Target, an HTH crp-type domain-containing protein from Cyanobium sp.: MVVEQHFPTPVEVEQFLRHQIRNLEDIFQINRIRSAEERLLALLTWLGRRFGQVNSHGSRFSLREMNLTHKALAEICGLTRVTVTKMLNRYKAEGVLQQVSKDDYLIPCAIEPGHASRVMQTVAG

Starting binder: SRDVERFFDFLEYQIDRLQAHLRRRGPSPAVERFARALRGLRRDVRRIRREYRREGLSYAQARRRVQRAVRRSGVPPLVFRVPDRAEFRRLLRN

This is the structural model for those sequences.
Amino acid sequence: MVVEQHFPTPVEVEQFLRHQIRNLEDIFQINRIRSAEERLLALLTWLGRRFGQVNSHGSRFSLREMNLTHKALAEICGLTRVTVTKMLNRYKAEGVLQQVSKDDYLIPCAIEPGHASRVMQTVAG
Amino acid sequence: SRDVERFFDFLEYQIDRLQAHLRRRGPSPAVERFARALRGLRRDVRRIRREYRREGLSYAQARRRVQRAVRRSGVPPLVFRVPDRAEFRRLLRN
């Protein structure tokens, strides 16, 4: 028998959990993207916007600071570790993702997830 | 100690809340992957709790073992946070 009363739930704990559940729902929306390549890029963009630093150059983030390995990225996206590593290398070769230091990445401003944003940038440019 | 016992109670509560949310979501490949990962993480949390009781782990030592378990679990660290002692005390102050 599980007793619900063994852990009291102050208001701050509920707010903390609400934010965590919102992160989970965002991850589920990302997982609706059928293209594995687009799905992983959407995850990286979301990480940069949600947990990184956004400035005039783009979104900068650290996988180490977020405690995210290539295996963790693969598990979030339903991909293999090898596929994630291959895609990260491709993004870097194409300029979609820049490696600023060992664990730090930049997604430039011109590369944003979402159809409308990318279409608008292409038309304007 | 009392802080460490409450820390493990909080971790179990987090897992309970995430599992309840998944039940409302209904099945999908992503939901099924996450549900499986949460079950594994709960087993690891309970194992580490037993290690704490047996070995007398400090809060920091217990937290470090849980963080390692989260990293291996497939549960995104951004969804299941493992607070340090100062943050945990702030969460429970009310």
């Amino acid at each position: 028998m599980v007793v619900e009363q063994h852990f009291p739930t102050p208001v701050e704990v509920e707010q903390f959990l609400r934010h965590q559940i919102r992160n989970l729902e965002d991850i589920f929306q990302i997982n609706r993207i059928r293209s594995a390549e687009e799905r992983l890029l959407a995850l990286l963009t979301w990480l940069g916007r949600r947990f990184g630093q956004v400035n005039s150059h783009g979104s900068r983030f650290s996988l180490r600071e977020m405690n995210l390995t290539h295996k963790a990225l693969a598990e979030i996206c339903g991909l293999t570790r090898v596929t994630v590593t291959k895609m990260l290398n491709r993004y870097k070769a194409e300029g979609v993702l820049q490696q600023v230091s060992k664990d730090d990445y930049l997604i430039p401003c011109a590369i944003e997830p979402g159809h409308a944003s990318r279409v608008m940038q292409t038309v304007a440019g | 100690s009392r802080d460490v016992e409450r820390f493990f109670d909080f971790l179990e509560y987090q897992i309970d809340r995430l599992q309840a949310h998944l039940r409302r979501r209904g099945p999908s490949p992503a939901v099924e992957r996450f549900a499986r990962a949460l079950r594994g993480l709960r087993r690891d949390v309970r194992r580490i709790r037993r290690e704490y009781r047996r070995e007398g782990l400090s809060y920091a030592q217990a937290r470090r073992r849980v963080q390692r378990a989260v990293r291996r679990s497939g549960v995104p660290p951004l969804v299941f946070r493992v607070p340090d002692r100062a943050e945990f005390r702030r969460l429970l102050r009310n």

Every structure and binding outcome below was computed rather than measured.

## Candidate 1

For R93G, predicted binding stayed put relative to the parent sequence, the leading design at each stage. Neither arginine nor glycine held a lasting target contact from this loop position. The mutation was not kept.

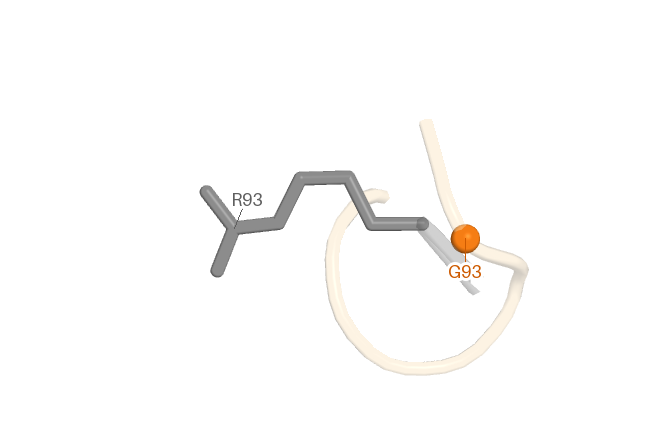
R93G, with no target residue close enough to draw; close-ups show old side chains in gray, new ones in orange and target residues in blue. Dashes in these pictures mark polar contacts in a single prediction; the description keeps to bonds found in a majority of the models.

## Candidate 2

Given L92I, the model expected unaltered binding, and the parent sequence stayed. In the binder's terminal loop, leucine had rested against target F7, whereas isoleucine only grazed target P8.

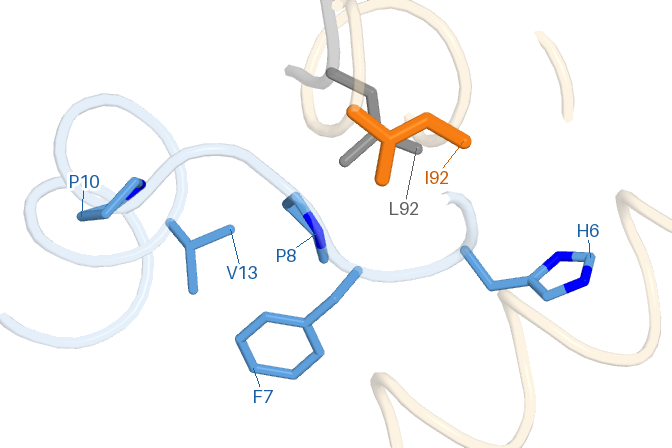
L92I beside target F7, P8 and P10.

## Candidate 3

The model suggested that V31Y hindered recognition of the target, and it was dropped. Both side chains met target F28 from helix 2, but binder R25 lost its contact with that ring. The bulkier tyrosine may have crowded the site.

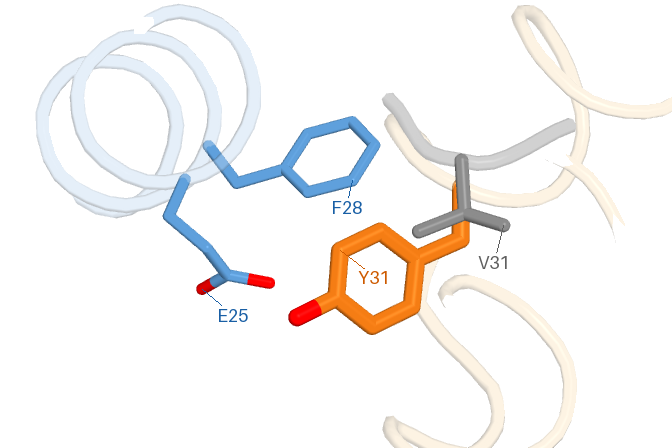
V31Y beside target E25 and F28.

## Candidate 4

According to the prediction, F34L made the binder worse at holding the target, so it was discarded. Phenylalanine in helix 2 had spanned target L24 and F28, while leucine reached only L24. Covering both hydrophobic residues probably mattered.

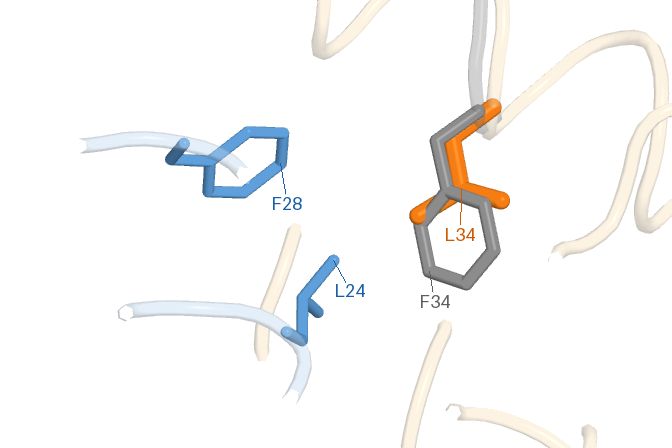
F34L beside target L24 and F28.

## Candidate 5

With D9I+F10W+Q14W+F34Y, predicted binding went down, and the parent sequence stood. In helix 1, I9 still met target F7 and W14 extended to target F16 and Q20, but W10 lost target F7 and V13. Y34 preserved the phenylalanine's contacts, while neighboring R33 lost hydrogen bonds to target N31 and I76. No mutation could be blamed individually.

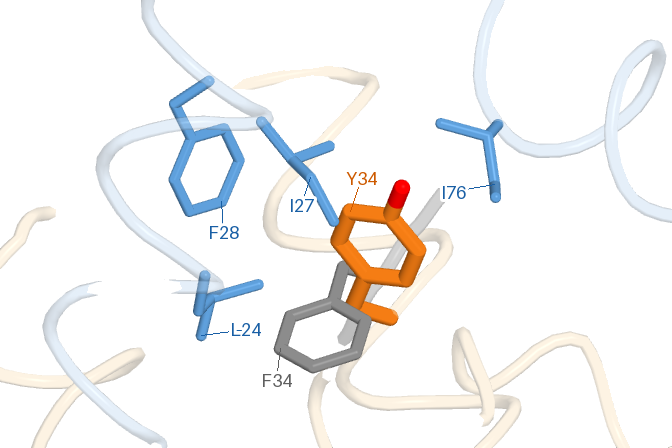
F34Y beside target L24, I27, F28 and I76.

## Candidate 6

Given F10L+L18G+R25Y+P77Y, the model expected greatly diminished binding, and none was kept. Loop residue Y25 retained target F28 but, being uncharged, lost the salt bridge to target E25. Y77 gave up the proline's contacts with target N67 and L68, and L10 only skimmed the surface. Glycine at the marginal position 18 may also have destabilized helix 1.

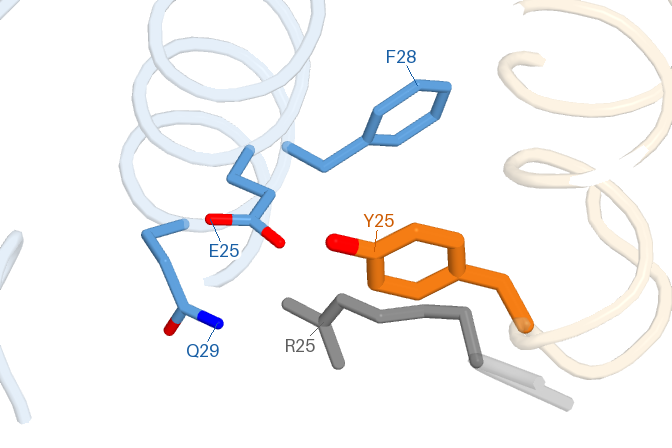
R25Y beside target E25, F28 and Q29.

## Candidate 7

The model suggested that Y13D+R25G+R71K+R81H severely hindered recognition, and the set was dropped. In helix 1, Y13 had covered target F7, T9, V13 and L17 and hydrogen-bonded to target E14. Aspartate, short and charged like E14, kept almost none of this. G25 and K71 disengaged, and H81 retained target F16 but lost Q20.

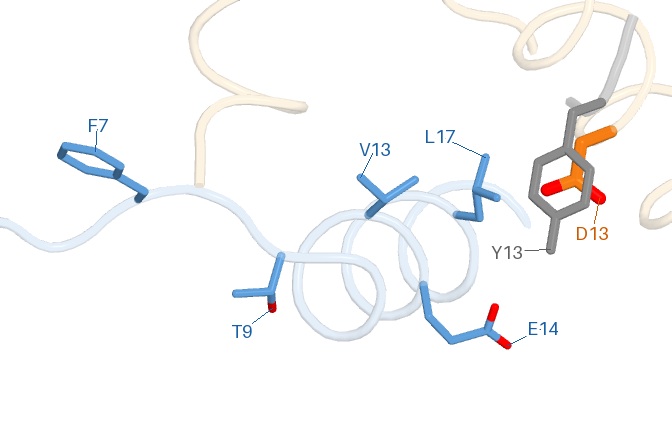
Y13D beside target F7, T9, V13, E14 and L17.

## Candidate 8

According to the prediction, L18Q+P77R+V79Y+E87K made the binder much worse at holding the target, leaving the parent sequence in place. Y79 added target I27 and a backbone hydrogen bond to target Q20. However, R77 made only glancing contacts, and binder P76 lost target I27, suggesting that the rigid proline had helped shape this loop. Positions 18 and 87 were peripheral before and after.

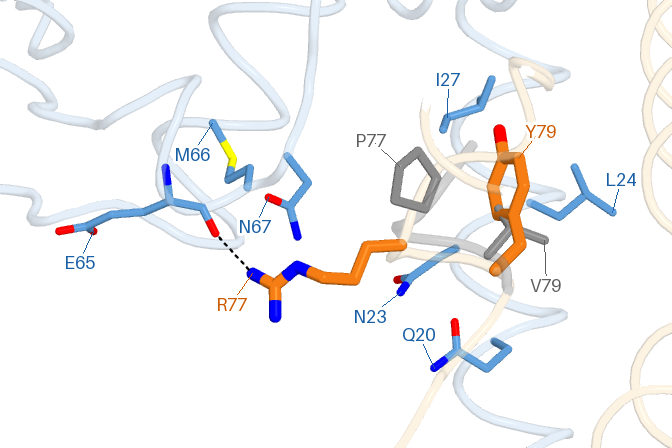
V79Y and P77R beside target Q20, N23, L24, I27 and N67.

## Candidate 9

With H21R+R33K+P76E+N94H, predicted binding fell, and the set was discarded. R21 turned a hydrogen bond with target E25 into a salt bridge. K33, lacking arginine's branched hydrogen-bonding head, lost target N31 and the backbone of target E75 and I76. E76 lost target I27, and H94 the hydrogen bond to target E12. These losses apparently outweighed the new charge pair.

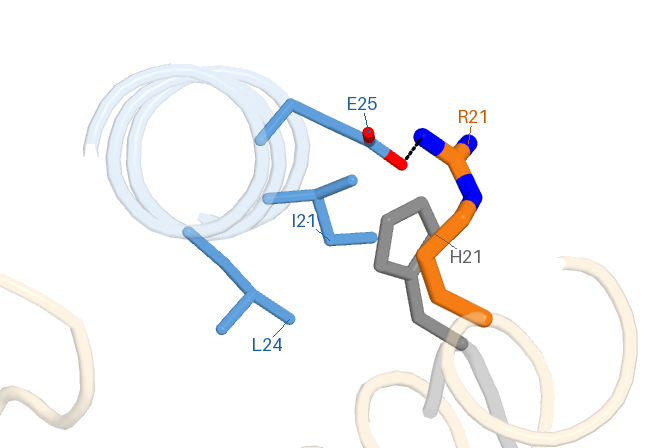
H21R beside target I21, L24 and E25.

## Candidate 10

Given L22W+R25V+V79Y+L91K, the model expected far weaker binding, and the parent sequence remained. The binder could not be placed reliably, so no new contacts could explain the result. The replaced residues had engaged target F28 (L22), E25 and F28 (R25), N23 and L24 (V79), and E12 and F16 (L91).

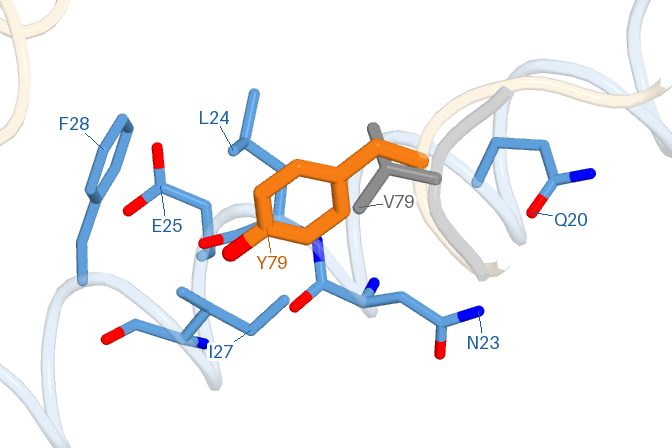
V79Y laid onto the parent sequence's pose, beside target N23, L24 and I27.

## Candidate 11

The model suggested that Y13I+R17Q+R33A+L78I strongly hindered recognition, and none was carried forward. I13 lost the hydrogen bond to target E14, and neutral Q17 lost the salt bridge to it. A33 was too short to reach the arginine's partners, while I78 traded target F51 for I27. The combined loss of polar anchors was a plausible cause.

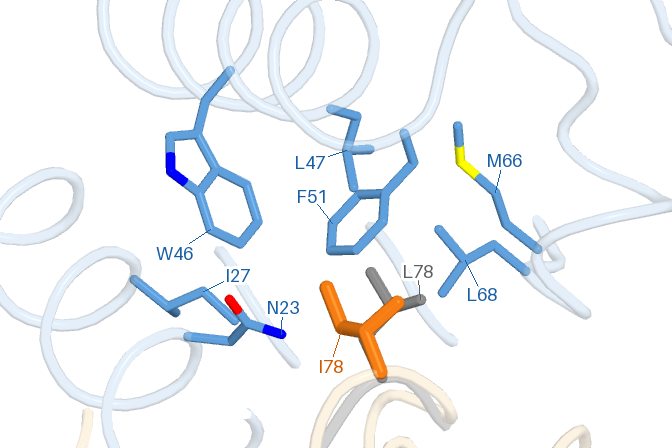
L78I beside target N23, I27, W46 and F51.

## Candidate 12

According to the prediction, R33M+L78I+R81S+L91M left the binder far worse at holding the target, so the set was dropped. Nonpolar M33 could not replace the arginine's hydrogen bonds. I78 added target I27 and L68 but lost its backbone hydrogen bond to target N23. S81 and M91 kept target F16 while releasing target Q20 and E12, respectively.

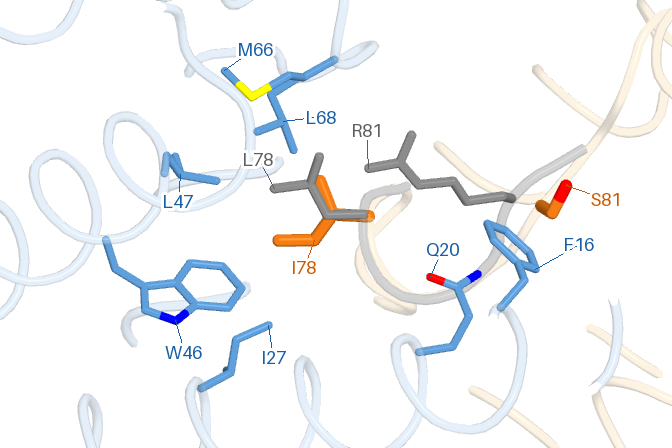
L78I and R81S beside target F16, Q20, I27, W46 and L68.

## Candidate 13

With L78M, predicted binding went up, and this candidate became the parent sequence. Methionine preserved the loop's backbone hydrogen bond to target N23 and its contacts with target W46 and F51, and also nestled against N23 and L68. Its flexible, unbranched chain probably fitted this largely hydrophobic pocket better. Binder R71 and P77 lost their hold on target N67, apparently at little cost.

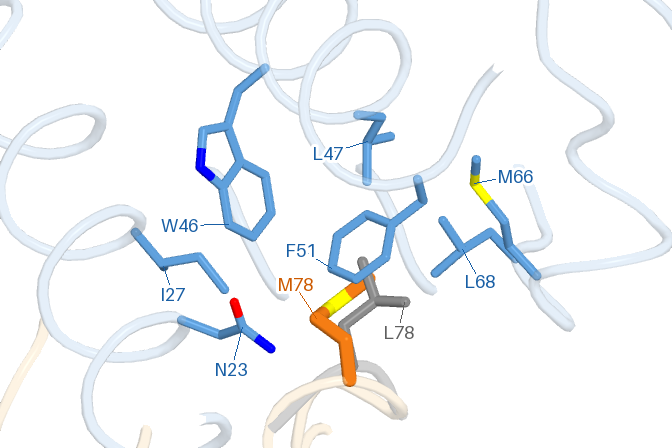
L78M beside target N23, W46, F51 and L68.

## Candidate 14

Given R6E+R17E+M78P+L92F, the model expected diminished binding, and the parent sequence was retained. E17 replaced the salt bridge to target E14 with a like charge, and binder Y13 also lost its bond to E14. P78 kept target W46 and F51 but not L68. Position 6 had contributed little, and F92's new contacts with target F7, P8 and V13 did not appear to compensate.

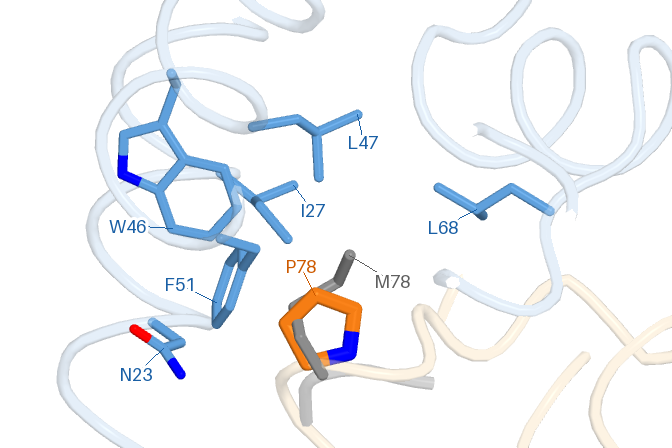
M78P beside target N23, W46, F51 and L68.

## Candidate 15

The model suggested that D9I+Q14Y+R81Y+N94H had little effect on recognition, and the set was not adopted. I9 gained target F7, and Y14 extended from target L17 to F16 and Q20. Y81 lost Q20, and position 94 stayed unengaged. The added hydrophobic contact may have been minor, or offset by that loss.

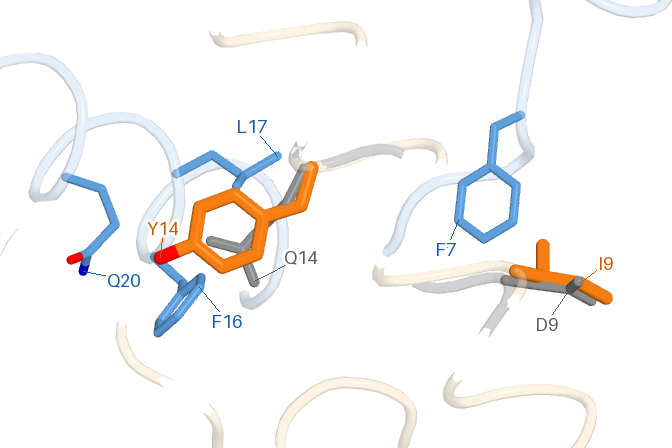
Q14Y and D9I beside target F7, F16, L17 and Q20.

## Candidate 16

According to the prediction, F10L+I15V+F34M+R71H made the binder better at holding the target, and all were carried into the new parent sequence. M34 still spanned target L24 and F28, unlike the earlier leucine, though it released target I27 and I76. L10 kept target V13 but left F16, which binder Q14 and P83 now contacted. H71 in helix 3 settled against target T69, and V15 stayed outside the interface. The contacts did not reveal which mutation was responsible.

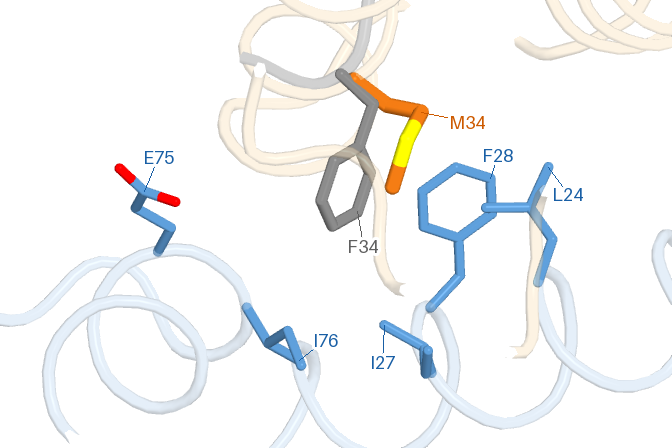
F34M beside target L24, I27, F28 and I76.

## Candidate 17

For R46L, predicted binding held steady, and the parent sequence was unchanged. This helix 2 position made no persistent target contact with either side chain.

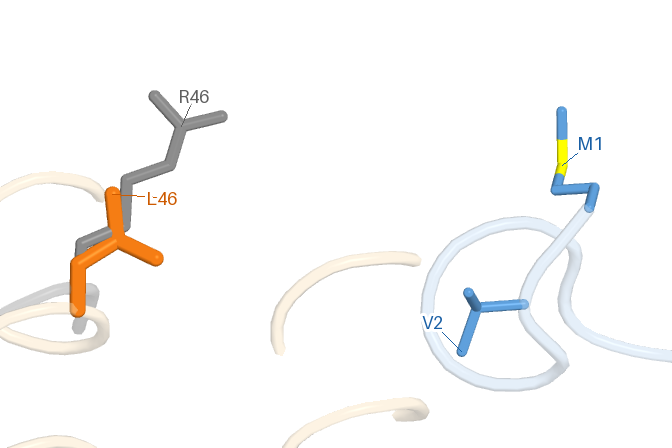
R46L near target M1 and V2.

## Candidate 18

Given D16E, the model expected essentially unaltered binding, so it was not kept. Aspartate in helix 1 had only brushed target V3, and glutamate, with the same charge, found no stable partner.

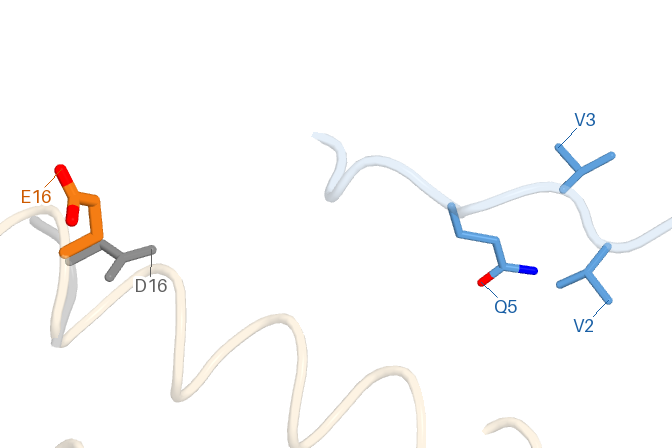
D16E near target V2, V3 and Q5.

## Final design and target preferences

Candidate 16 was best overall, carrying F10L+I15V+F34M+R71H+L78M, and was predicted to bind far better than the starting binder.

Final sequence: SRDVERFFDLLEYQVDRLQAHLRRRGPSPAVERMARALRGLRRDVRRIRREYRREGLSYAQARRRVQRAVHRSGVPPMVFRVPDRAEFRRLLRN

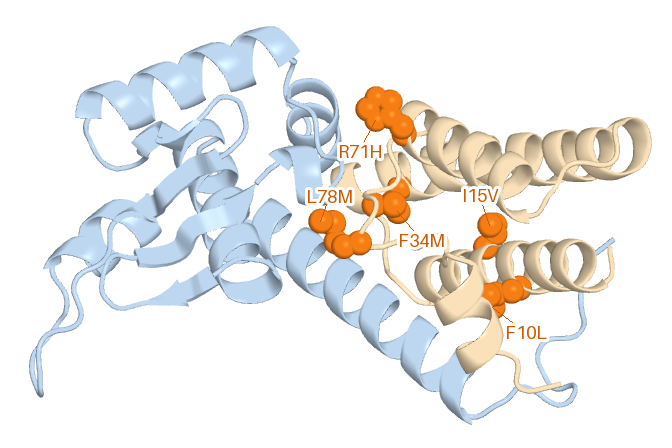
The final complex, with the target in pale blue, the binder in pale orange and side chains that differ from the start as orange spheres.

The predictions favored flexible hydrophobic side chains at key sites. The clearest case was binder M78, against target W46, F51 and L68, with its backbone bonded to target N23. Position 34 appeared to need phenylalanine or methionine spanning target L24 and F28, and position 31 did better with valine than tyrosine.

The favored designs also kept polar anchors: binder Y13 and R17 at target E14, H21 and R25 at target E25, and R33 at target N31 and the E75 and I76 backbone. Binder P76 and P77 held the loop against the target. Evidence for these positions came from combined mutations and was therefore less certain.

Overall, the predictions argued against stripping those anchors, placing acidic residues opposite target E14, replacing the loop prolines or shortening the reach of position 34. Single changes at peripheral binder positions 16, 46, 92 and 93 brought no predicted benefit.